The target is the PilT protein domain protein from Virgisporangium ochraceum.

Target sequence: MSVLVLDTSAIVAFTQGSVDVGEPIAEVRDSGGTILVPVVCVVEAARTVDAAMLHLLTEHPACELVPLTGNEWPMAATTTLMLGRLDLATSLMAAASRGGFVLTGEPLAYGALGEDVVISLGA

Starting antibody Fv, numbered sequentially along each chain: VH: EVQLVESGAEVKKPGSSVKVSCMASGGTFDSFKISWVRQAPGQGLEWMGGIFILFDKPNYAQKFQGRVTITADASTSTVYMELSSLRSEDTAVYYCARVVTESDDDDGPKRSQVWGQGTTVTVSS VL: QSALTQPASLSGSPGQSITISCSGSSSDSRFFSSVSWYQQHPGKAPKLIIYDASNRASGVSDRLSGSKSGTTASLTISGLQAEDEADYYCSSLAGLGLRVFGGGTKLTVL

Predicted structure:
Amino acid sequence: MSVLVLDTSAIVAFTQGSVDVGEPIAEVRDSGGTILVPVVCVVEAARTVDAAMLHLLTEHPACELVPLTGNEWPMAATTTLMLGRLDLATSLMAAASRGGFVLTGEPLAYGALGEDVVISLGA
Amino acid sequence: EVQLVESGAEVKKPGSSVKVSCMASGGTFDSFKISWVRQAPGQGLEWMGGIFILFDKPNYAQKFQGRVTITADASTSTVYMELSSLRSEDTAVYYCARVVTESDDDDGPKRSQVWGQGTTVTVSS
Amino acid sequence: QSALTQPASLSGSPGQSITISCSGSSSDSRFFSSVSWYQQHPGKAPKLIIYDASNRASGVSDRLSGSKSGTTASLTISGLQAEDEADYYCSSLAGLGLRVFGGGTKLTVL
């Protein structure tokens, strides 16, 4: 069963109608898998995307919102130090925790930590 | 400069276990994801599993589930792969490897890999 | 459970181009952006040459290029040279965090 995490760039691409996000989402759903949407990534996407468009994703029945919980702050802090961005850190943490992959439009931002975890949009 | 140095060759009897070490030097140990790949004589590459060191999260190929354990020790910058219930078909060279991100021009970061030298494990009665 | 299929051997003459194929099943298509290619000379550890289907690893000649279409990835080596004689492996992520290798292709430069 597949687990696919949408990071900030994937969320933005989805709200813009990208087939590079839509097709992987459909494949995961059709295989009985789960789409994870980190809350921090939604918050970052909201800086540039209308909330109404974000609700289409976050309220989708195939999508599971993933919060950053209080117990996770040490790992989130460490991972953010390595990646430079909290939203990417929460994406990577969600994938690692659930045995899944991160769909992203900026795969190089994950550096070496993205190896075997990150799938590039449009590739 | 990142380097991976593996432990020496081992000769083992069927039914026993082997624990291969992979010591990392250079770079930040916690940023490493270490993979283990083996190659039987005259055969292709076979992925065994890996560890996401930062999160202490190993994963294993289904074929090895239950027989392989991958762990990391940050105090010695070493990753271990232990394979139990050894069989003659486990005779192989065992490699550890990691991805390195390098920036070498305006094309942005580029990826490379660092491989250990390989550890020959021979399983014979 | 997914296998990557490569031809067992290929040959080419110096100066020519050769293309090595790597085919996965339809269940692997969502991960084929993660295809990597490795070169291995006898007695040596493998060397990463292509990652994410088409990106050359650091220090790899521009004579080597990768591409993919659907569940098929290709490694093309142009201007074949003697040092290109090696074994070549593709590798991909395949569901549930699994990585798999193809069976390998022995390239002979005649």
């Amino acid at each position: 069963m597949s687990v696919l995490v949408l990071d900030t760039s994937a969320i933005v691409a989805f709200t813009q109608g990208s087939v590079d996000v839509g097709e992987p989402i459909a494949e995961v759903r059709d295989s009985g898998g789960t789409i994870l949407v980190p809350v921090v990534c939604v918050v970052e996407a909201a800086r540039t995307v209308d909330a109404a468009m974000l609700h289409l994703l976050t309220e989708h029945p195939a999508c599971e919102l993933v919060p950053l919980t209080g117990n996770e702050w040490p790992m989130a802090a460490t991972t953010t130090l390595m990646l430079g961005r909290l939203d990417l850190a929460t994406s990577l943490m969600a994938a690692a925790s659930r045995g899944g992959f991160v769909l992203t439009g900026e795969p190089l931002a994950y550096g070496a930590l993205g190896e075997d975890v990150v799938i590039s949009l449009g590739a | 400069e990142v380097q991976l140095v593996e432990s020496g060759a081992e000769v083992k009897k069927p039914g026993s276990s082997v624990k291969v070490s992979c010591m990392a030097s250079g770079g930040t140990f916690d940023s490493f994801k270490i993979s283990w790949v083996r190659q039987a004589p005259g055969q292709g590459l076979e992925w065994m599993g890996g560890i996401f060191i930062l999160f202490d999260k190993p994963n294993y190929a289904q074929k090895f589930q239950g027989r392989v354990t991958i762990t990391a020790d940050a105090s010695t910058s070493t990753v271990y792969m232990e394979l139990s219930s050894l069989r003659s078909e486990d005779t192989a060279v065992y490699y550890c490897a990691r991805v390195v991100t390098e920036s070498d021009d305006d094309d942005g970061p580029k990826r490379s890999q660092v491989w250990g030298q390989g550890t020959t494990v021979t399983v014979s009665s | 459970q997914s296998a990557l299929t490569q031809p067992a051997s290929l040959s080419g003459s110096p100066g020519q181009s050769i293309t090595i194929s790597c085919s996965g099943s339809s269940s692997d298509s969502r991960f084929f952006s993660s295809v990597s290619w490795y070169q291995q000379h006898p007695g040596k550890a493998p060397k990463l040459i292509i990652y994410d289907a088409s990106n050359r690893a650091s220090g790899v000649s521009d004579r080597l290029s990768g591409s993919k279409s659907g569940t098929t990835a290709s490694l093309t080596i142009s201007g074949l040279q003697a040092e290109d004689e090696a074994d070549y492996y593709c590798s991909s992520l395949a569901g549930l965090g699994l990585r798999v290798f193809g069976g390998g292709t022995k390239l002979t430069v005649l």

All structures and outcomes described here were predicted by a model rather than measured.

## Step 1: Tyrosine and isoleucine

Heavy-chain F52Y + light-chain L93I left the prediction essentially unchanged. These mutations added a hydroxyl in CDR-H2 and moved a side-chain branch in CDR-L3. Neither this variant nor the starting design could be placed reliably on the target, and the starting design was kept.

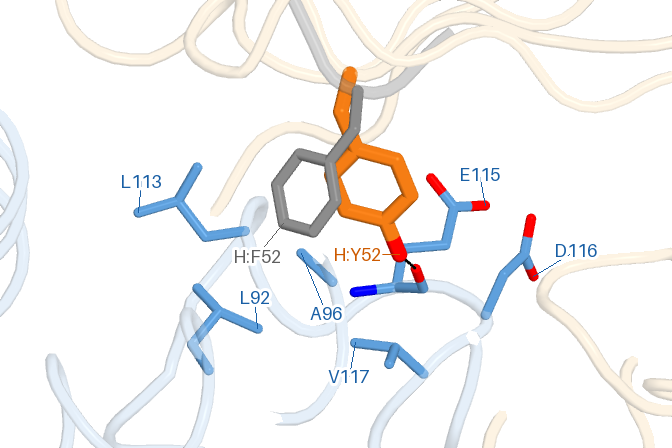
Heavy-chain F52Y, with the old side chain gray, the new one orange, and target residues including Leu92, Leu113 and Val117 blue. Throughout, dashed lines are the polar contacts of just the one model drawn; the description keeps to bonds found in a majority of the models.

## Step 2: Two leucines in CDR-L3

Light-chain L93D + L96H came out behind in the prediction. Two hydrophobic side chains became an acid and a polar ring. Losing nonpolar surface may have mattered, but there was no dependable complex in which to check.

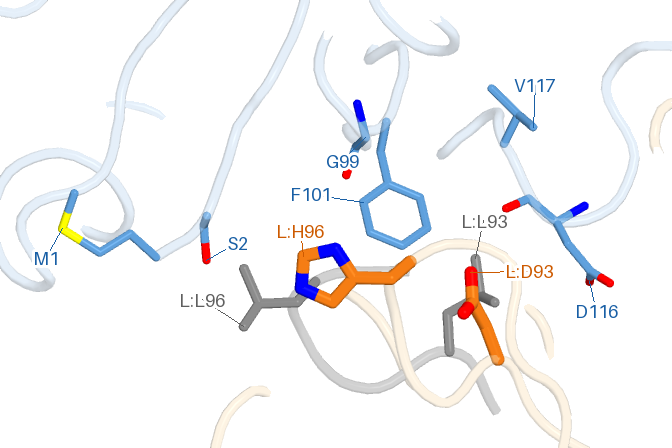
Light-chain L93D + L96H with target Gly99, Phe101, Asp116 and Val117.

## Step 3: Phenylalanine and histidine

For heavy-chain K33F + light-chain L96H, the predicted effect was negative. CDR-H1 traded a positive charge for an aromatic ring, and the binding position remained uncertain. The CDR-L3 histidine had now appeared in two setbacks, though never alone.

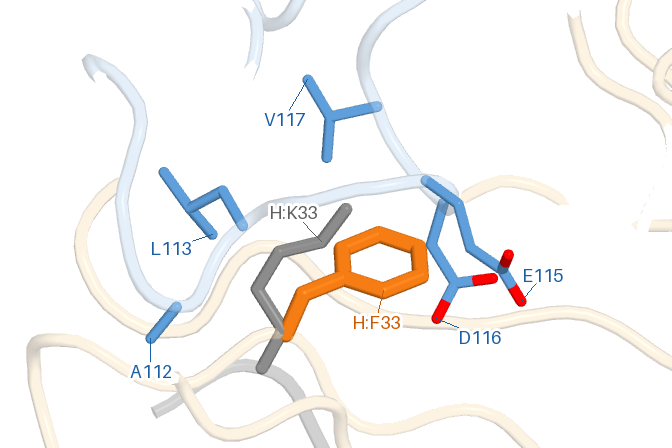
Heavy-chain K33F with target Ala112, Leu113, Glu115 and Asp116.

## Step 4: Leucine in two heavy-chain loops

Heavy-chain F52L + V99L fell behind the starting design in the prediction. CDR-H2 lost a ring while CDR-H3 gained a carbon, and no trustworthy contacts explained the result.

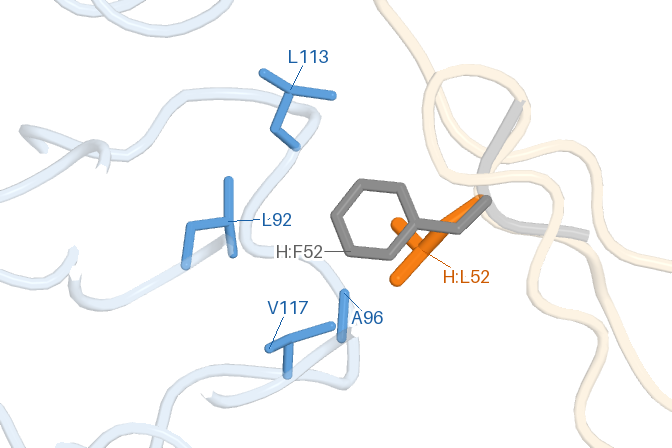
Heavy-chain F52L with target Leu92, Ala96, Leu113 and Val117.

## Step 5: Light-chain position 93

On its own, light-chain L93I had a negative predicted effect, again without a settled binding position. Leucine and isoleucine are isomers, so shape seemed to matter here, and the tyrosine in step 1 may have offset the cost. The starting sequence remained the best design so far.

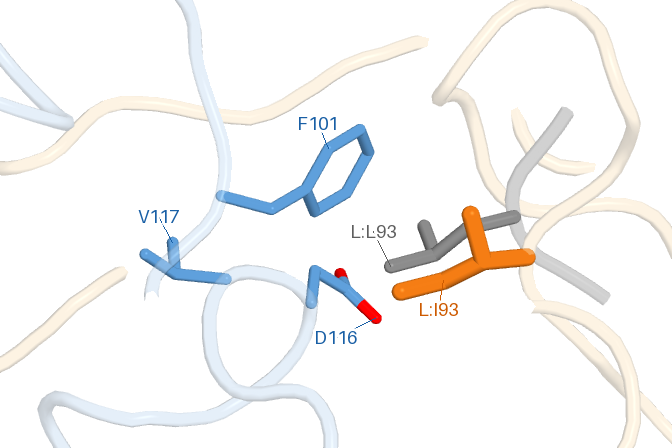
Light-chain L93I with target Phe101, Asp116 and Val117.

## Step 6: Two hydroxyl groups

Heavy-chain T101I + light-chain S29A came out ahead in the prediction and became the best design so far. Now the antibody took up a well-defined position. In CDR-H3, heavy-chain Ile101 rested against target Gly111 and Ala112, small residues that let a nonpolar side chain approach closely. In CDR-L1, light-chain Ala29 made no consistent contact.

That made isoleucine the tempting explanation, but alanine could have helped by shaping its loop. Both mutations were carried forward.

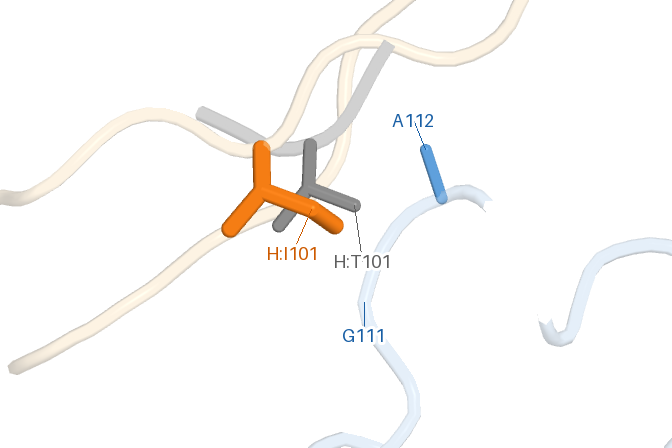
Heavy-chain T101I with target Gly111 and Ala112.

## Step 7: Tyrosine and valine

The predicted effect of heavy-chain L54Y + light-chain D28V was strongly negative. Heavy-chain Leu54, in CDR-H2, had nestled against Met75, Thr79 and Met82 on a target helix, where tyrosine may have been too bulky or polar.

Light-chain Asp28, in CDR-L1, had sat near target Glu27, so removing its charge might have eased a repulsion. Yet the defined complex disappeared, and either mutation could have been responsible.

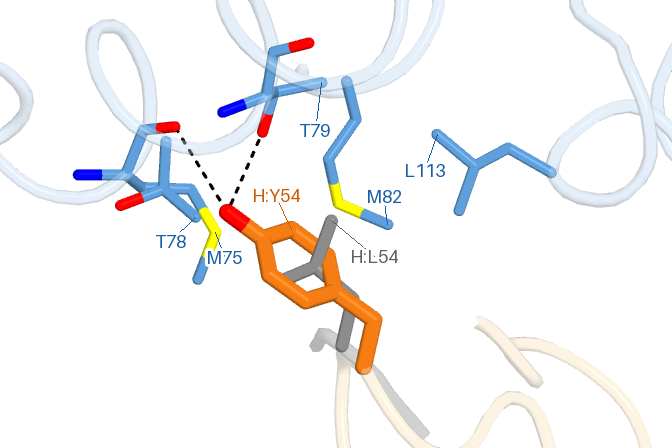
Heavy-chain L54Y with target Met75, Thr79 and Met82.

## Step 8: Methionine and glycine

Heavy-chain L54M + light-chain R30G came out far behind in the prediction, with no reliable placement. Methionine kept the side chain facing the target helix hydrophobic but made it more flexible. Glycine removed the salt bridge from light-chain Arg30 to target Glu27 and may also have loosened CDR-L1. Their contributions could not be separated.

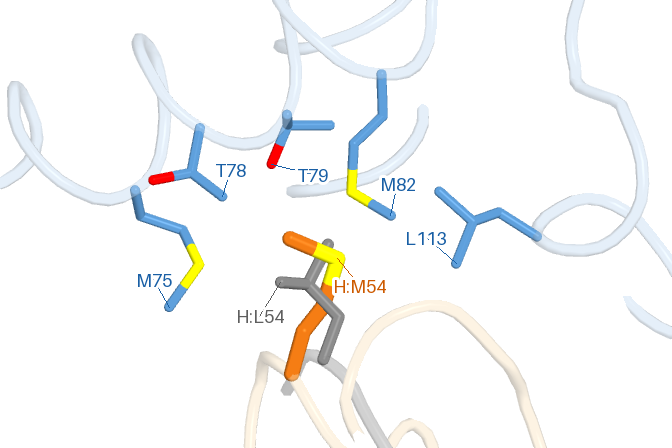
Heavy-chain L54M with target Met75, Thr79 and Met82.

## Step 9: Heavy-chain position 101

Heavy-chain I101P had a large negative effect on the prediction. Isoleucine had covered target Gly111 and Ala112, whereas the proline variant found no clear position. Proline reaches less far and constrains the backbone, so it plausibly disturbed both the packing and the shape of CDR-H3.

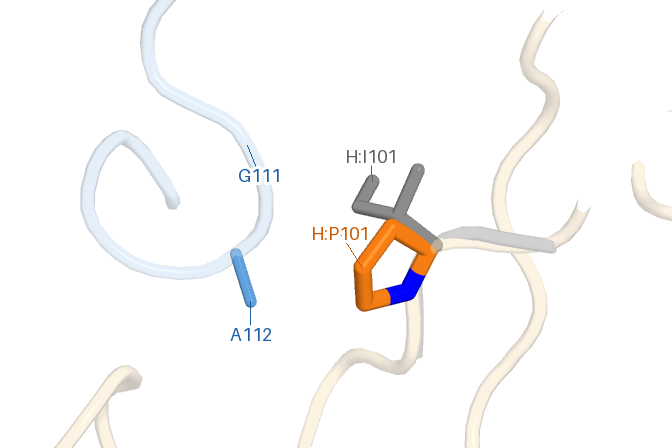
Heavy-chain I101P, laid onto the earlier design's pose, with target Gly111 and Ala112.

## Step 10: Light-chain position 99

With light-chain R99L, the design dropped far behind in the prediction. This CDR-L3 arginine had lain against target Asp116 and formed a salt bridge with it. Leucine offered the carboxylate neither charge nor hydrogen bonds, a likely reason the complex became uncertain.

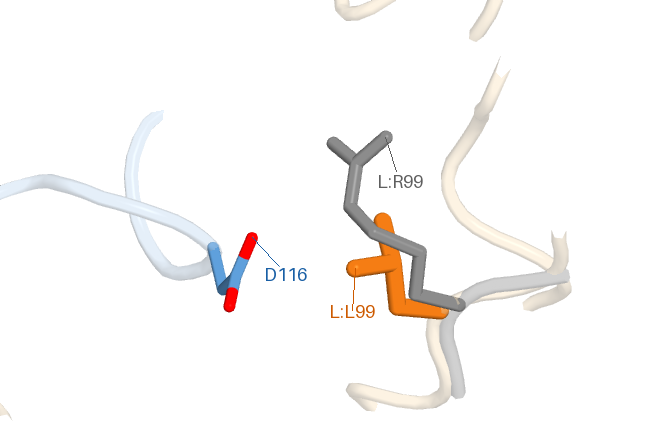
Light-chain R99L with target Asp116.

## Step 11: Arginine and serine

Light-chain F31R + L93S produced a sharply negative predicted effect. Light-chain Phe31, in CDR-L1, had touched target Ile119, while light-chain Leu93 had met target Phe101 and Asp116. With charged and polar replacements, no convincing arrangement remained. Lost hydrophobic packing on the target's strands was a reasonable explanation, though neither mutation was isolated.

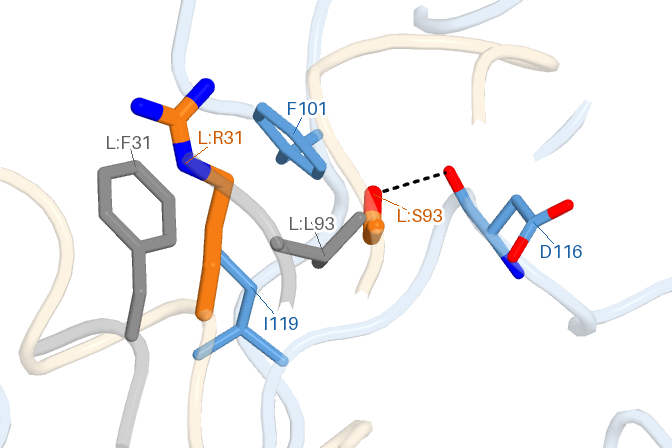
Light-chain F31R + L93S with target Phe101, Asp116 and Ile119.

## Step 12: Heavy-chain position 99

Heavy-chain V99F landed far behind in the prediction. The compact CDR-H3 valine had fitted against target Ala112 and Glu115, and with phenylalanine the antibody lost its defined position. The ring probably needed more room than the site offered. The design from step 6 remained the best so far.

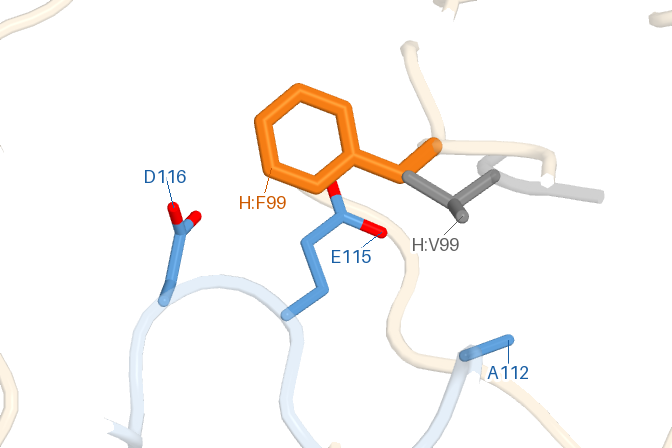
Heavy-chain V99F with target Ala112, Glu115 and Asp116.

## Step 13: Light-chain position 96

Light-chain L96F came out far ahead in the prediction and was carried forward. This CDR-L3 leucine had only grazed target Met1 and Phe101. Phenylalanine lay across target Ala96, Gly99, Gly100 and Val117. Glycines leave the backbone accessible, which probably gave the flat ring a broad surface to rest on.

The surroundings changed too. Target Asp116 gained a salt bridge with heavy-chain Lys33 and a backbone-to-backbone hydrogen bond with light-chain Gly97. Heavy-chain Pro109 reached target Leu108, while heavy-chain Phe52 lost contact with target Leu92, Ala96 and Leu113. One mutation had altered contacts on both antibody chains.

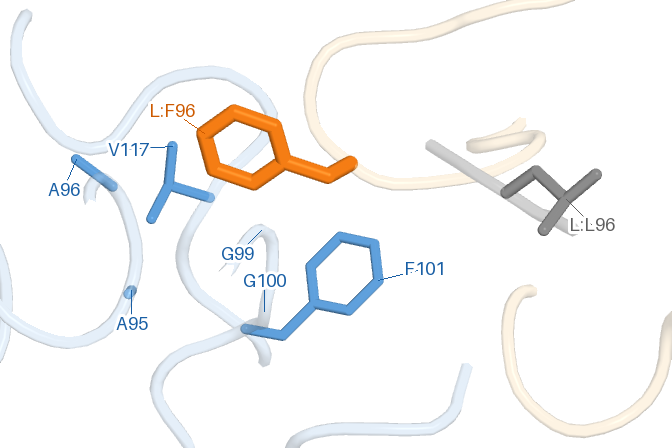
Light-chain L96F, with the old binder laid onto the new pose, beside target Ala96, Gly99, Gly100 and Val117.

## Step 14: Light-chain position 97

For light-chain G97L, the predicted effect was positive, giving a new best design so far. Glycine's backbone hydrogen bond to target Asp116 vanished, and leucine made no lasting target contact of its own.

Meanwhile, heavy-chain Lys33 exchanged its salt bridge for hydrogen bonds to the backbone of target Ala112, Leu113 and Glu115. These lie around the end of a helix, where free carbonyls suit a positive amine. Heavy-chain Val99 lost contact with target Ala112, as did heavy-chain Ile101 with target Gly111. The benefit therefore seemed indirect, perhaps from a less flexible CDR-L3 adjusting how the antibody sat.

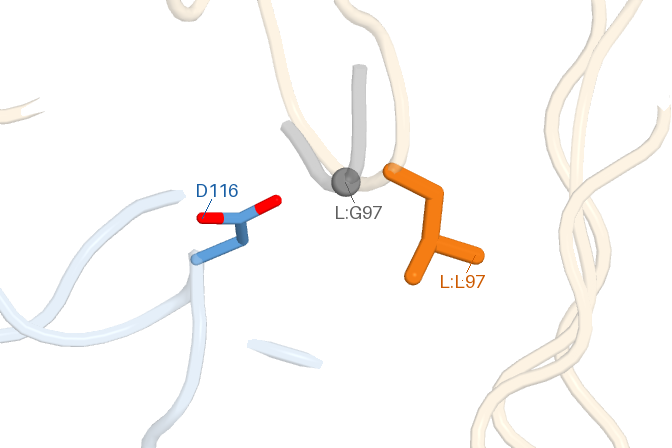
Light-chain G97L with target Asp116.

## Step 15: Heavy-chain position 111

Heavy-chain R111H came out behind in the prediction and was dropped. Both versions of this CDR-H3 residue only brushed target Glu115. Light-chain Phe31 gained contact with target Ile119, but heavy-chain Lys33 lost its hydrogen bond to the target's Glu115 backbone. That loss, or reduced positive charge near an acidic loop, may explain the setback.

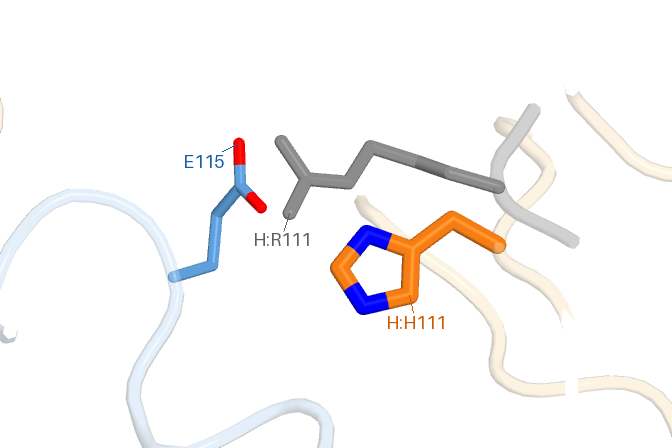
Heavy-chain R111H with target Glu115.

## Step 16: Heavy-chain position 107

The predicted effect of heavy-chain D107G was roughly neutral, and it was not kept. Neither aspartate nor glycine at this CDR-H3 position engaged the target consistently. Light-chain Phe31 again picked up target Ile119, without evident benefit.

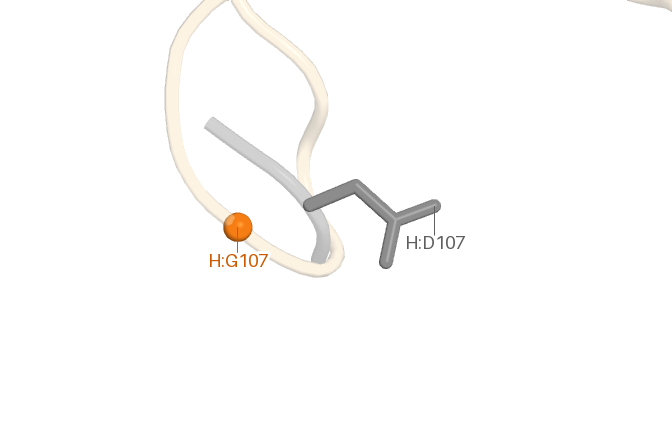
Heavy-chain D107G, with no target residue close enough to be drawn.

## What the predictions favor

The best design overall came from step 14 and finished far ahead of the start in the prediction, with a confidently modelled interface. It carried heavy-chain T101I and light-chain S29A + L96F + G97L.

Final sequence: VH: EVQLVESGAEVKKPGSSVKVSCMASGGTFDSFKISWVRQAPGQGLEWMGGIFILFDKPNYAQKFQGRVTITADASTSTVYMELSSLRSEDTAVYYCARVVIESDDDDGPKRSQVWGQGTTVTVSS VL: QSALTQPASLSGSPGQSITISCSGSSSDARFFSSVSWYQQHPGKAPKLIIYDASNRASGVSDRLSGSKSGTTASLTISGLQAEDEADYYCSSLAGFLLRVFGGGTKLTVL

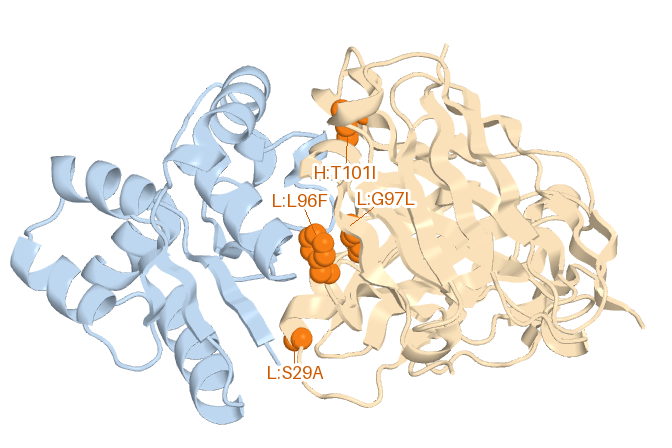
The whole final complex, with the target pale blue, the binder pale orange, and side chains that differ from the start as orange spheres.

So what does this target want? The predictions favor hydrophobic side chains sized to their sites. On the light chain, that means an aromatic Phe96 over target Ala96 and Gly99, Phe31 against target Phe101, and Leu93 beside target Asp116. On the heavy chain, it means a compact Val99 against target Glu115 and Ile101 on target Ala112. Heavy-chain Phe52, Leu54 and Phe55 cover a nonpolar target patch including Met75, Met82, Leu92 and Leu113, although their individual contributions were never isolated.

They also favor positive groups in specific places: light-chain Arg99 at target Asp116, light-chain Arg30 at target Glu27, and heavy-chain Lys33 at the target's helix end. Leucine at light-chain 97 and arginine at heavy-chain 111 appear useful despite little or no direct contact.

The clearest things to avoid, by these predictions, are a bulky ring at heavy-chain 99, proline at heavy-chain 101, and loss of the charge at light-chain 99. Polar replacements for the hydrophobic contact residues also look risky, though that evidence comes only from paired mutations.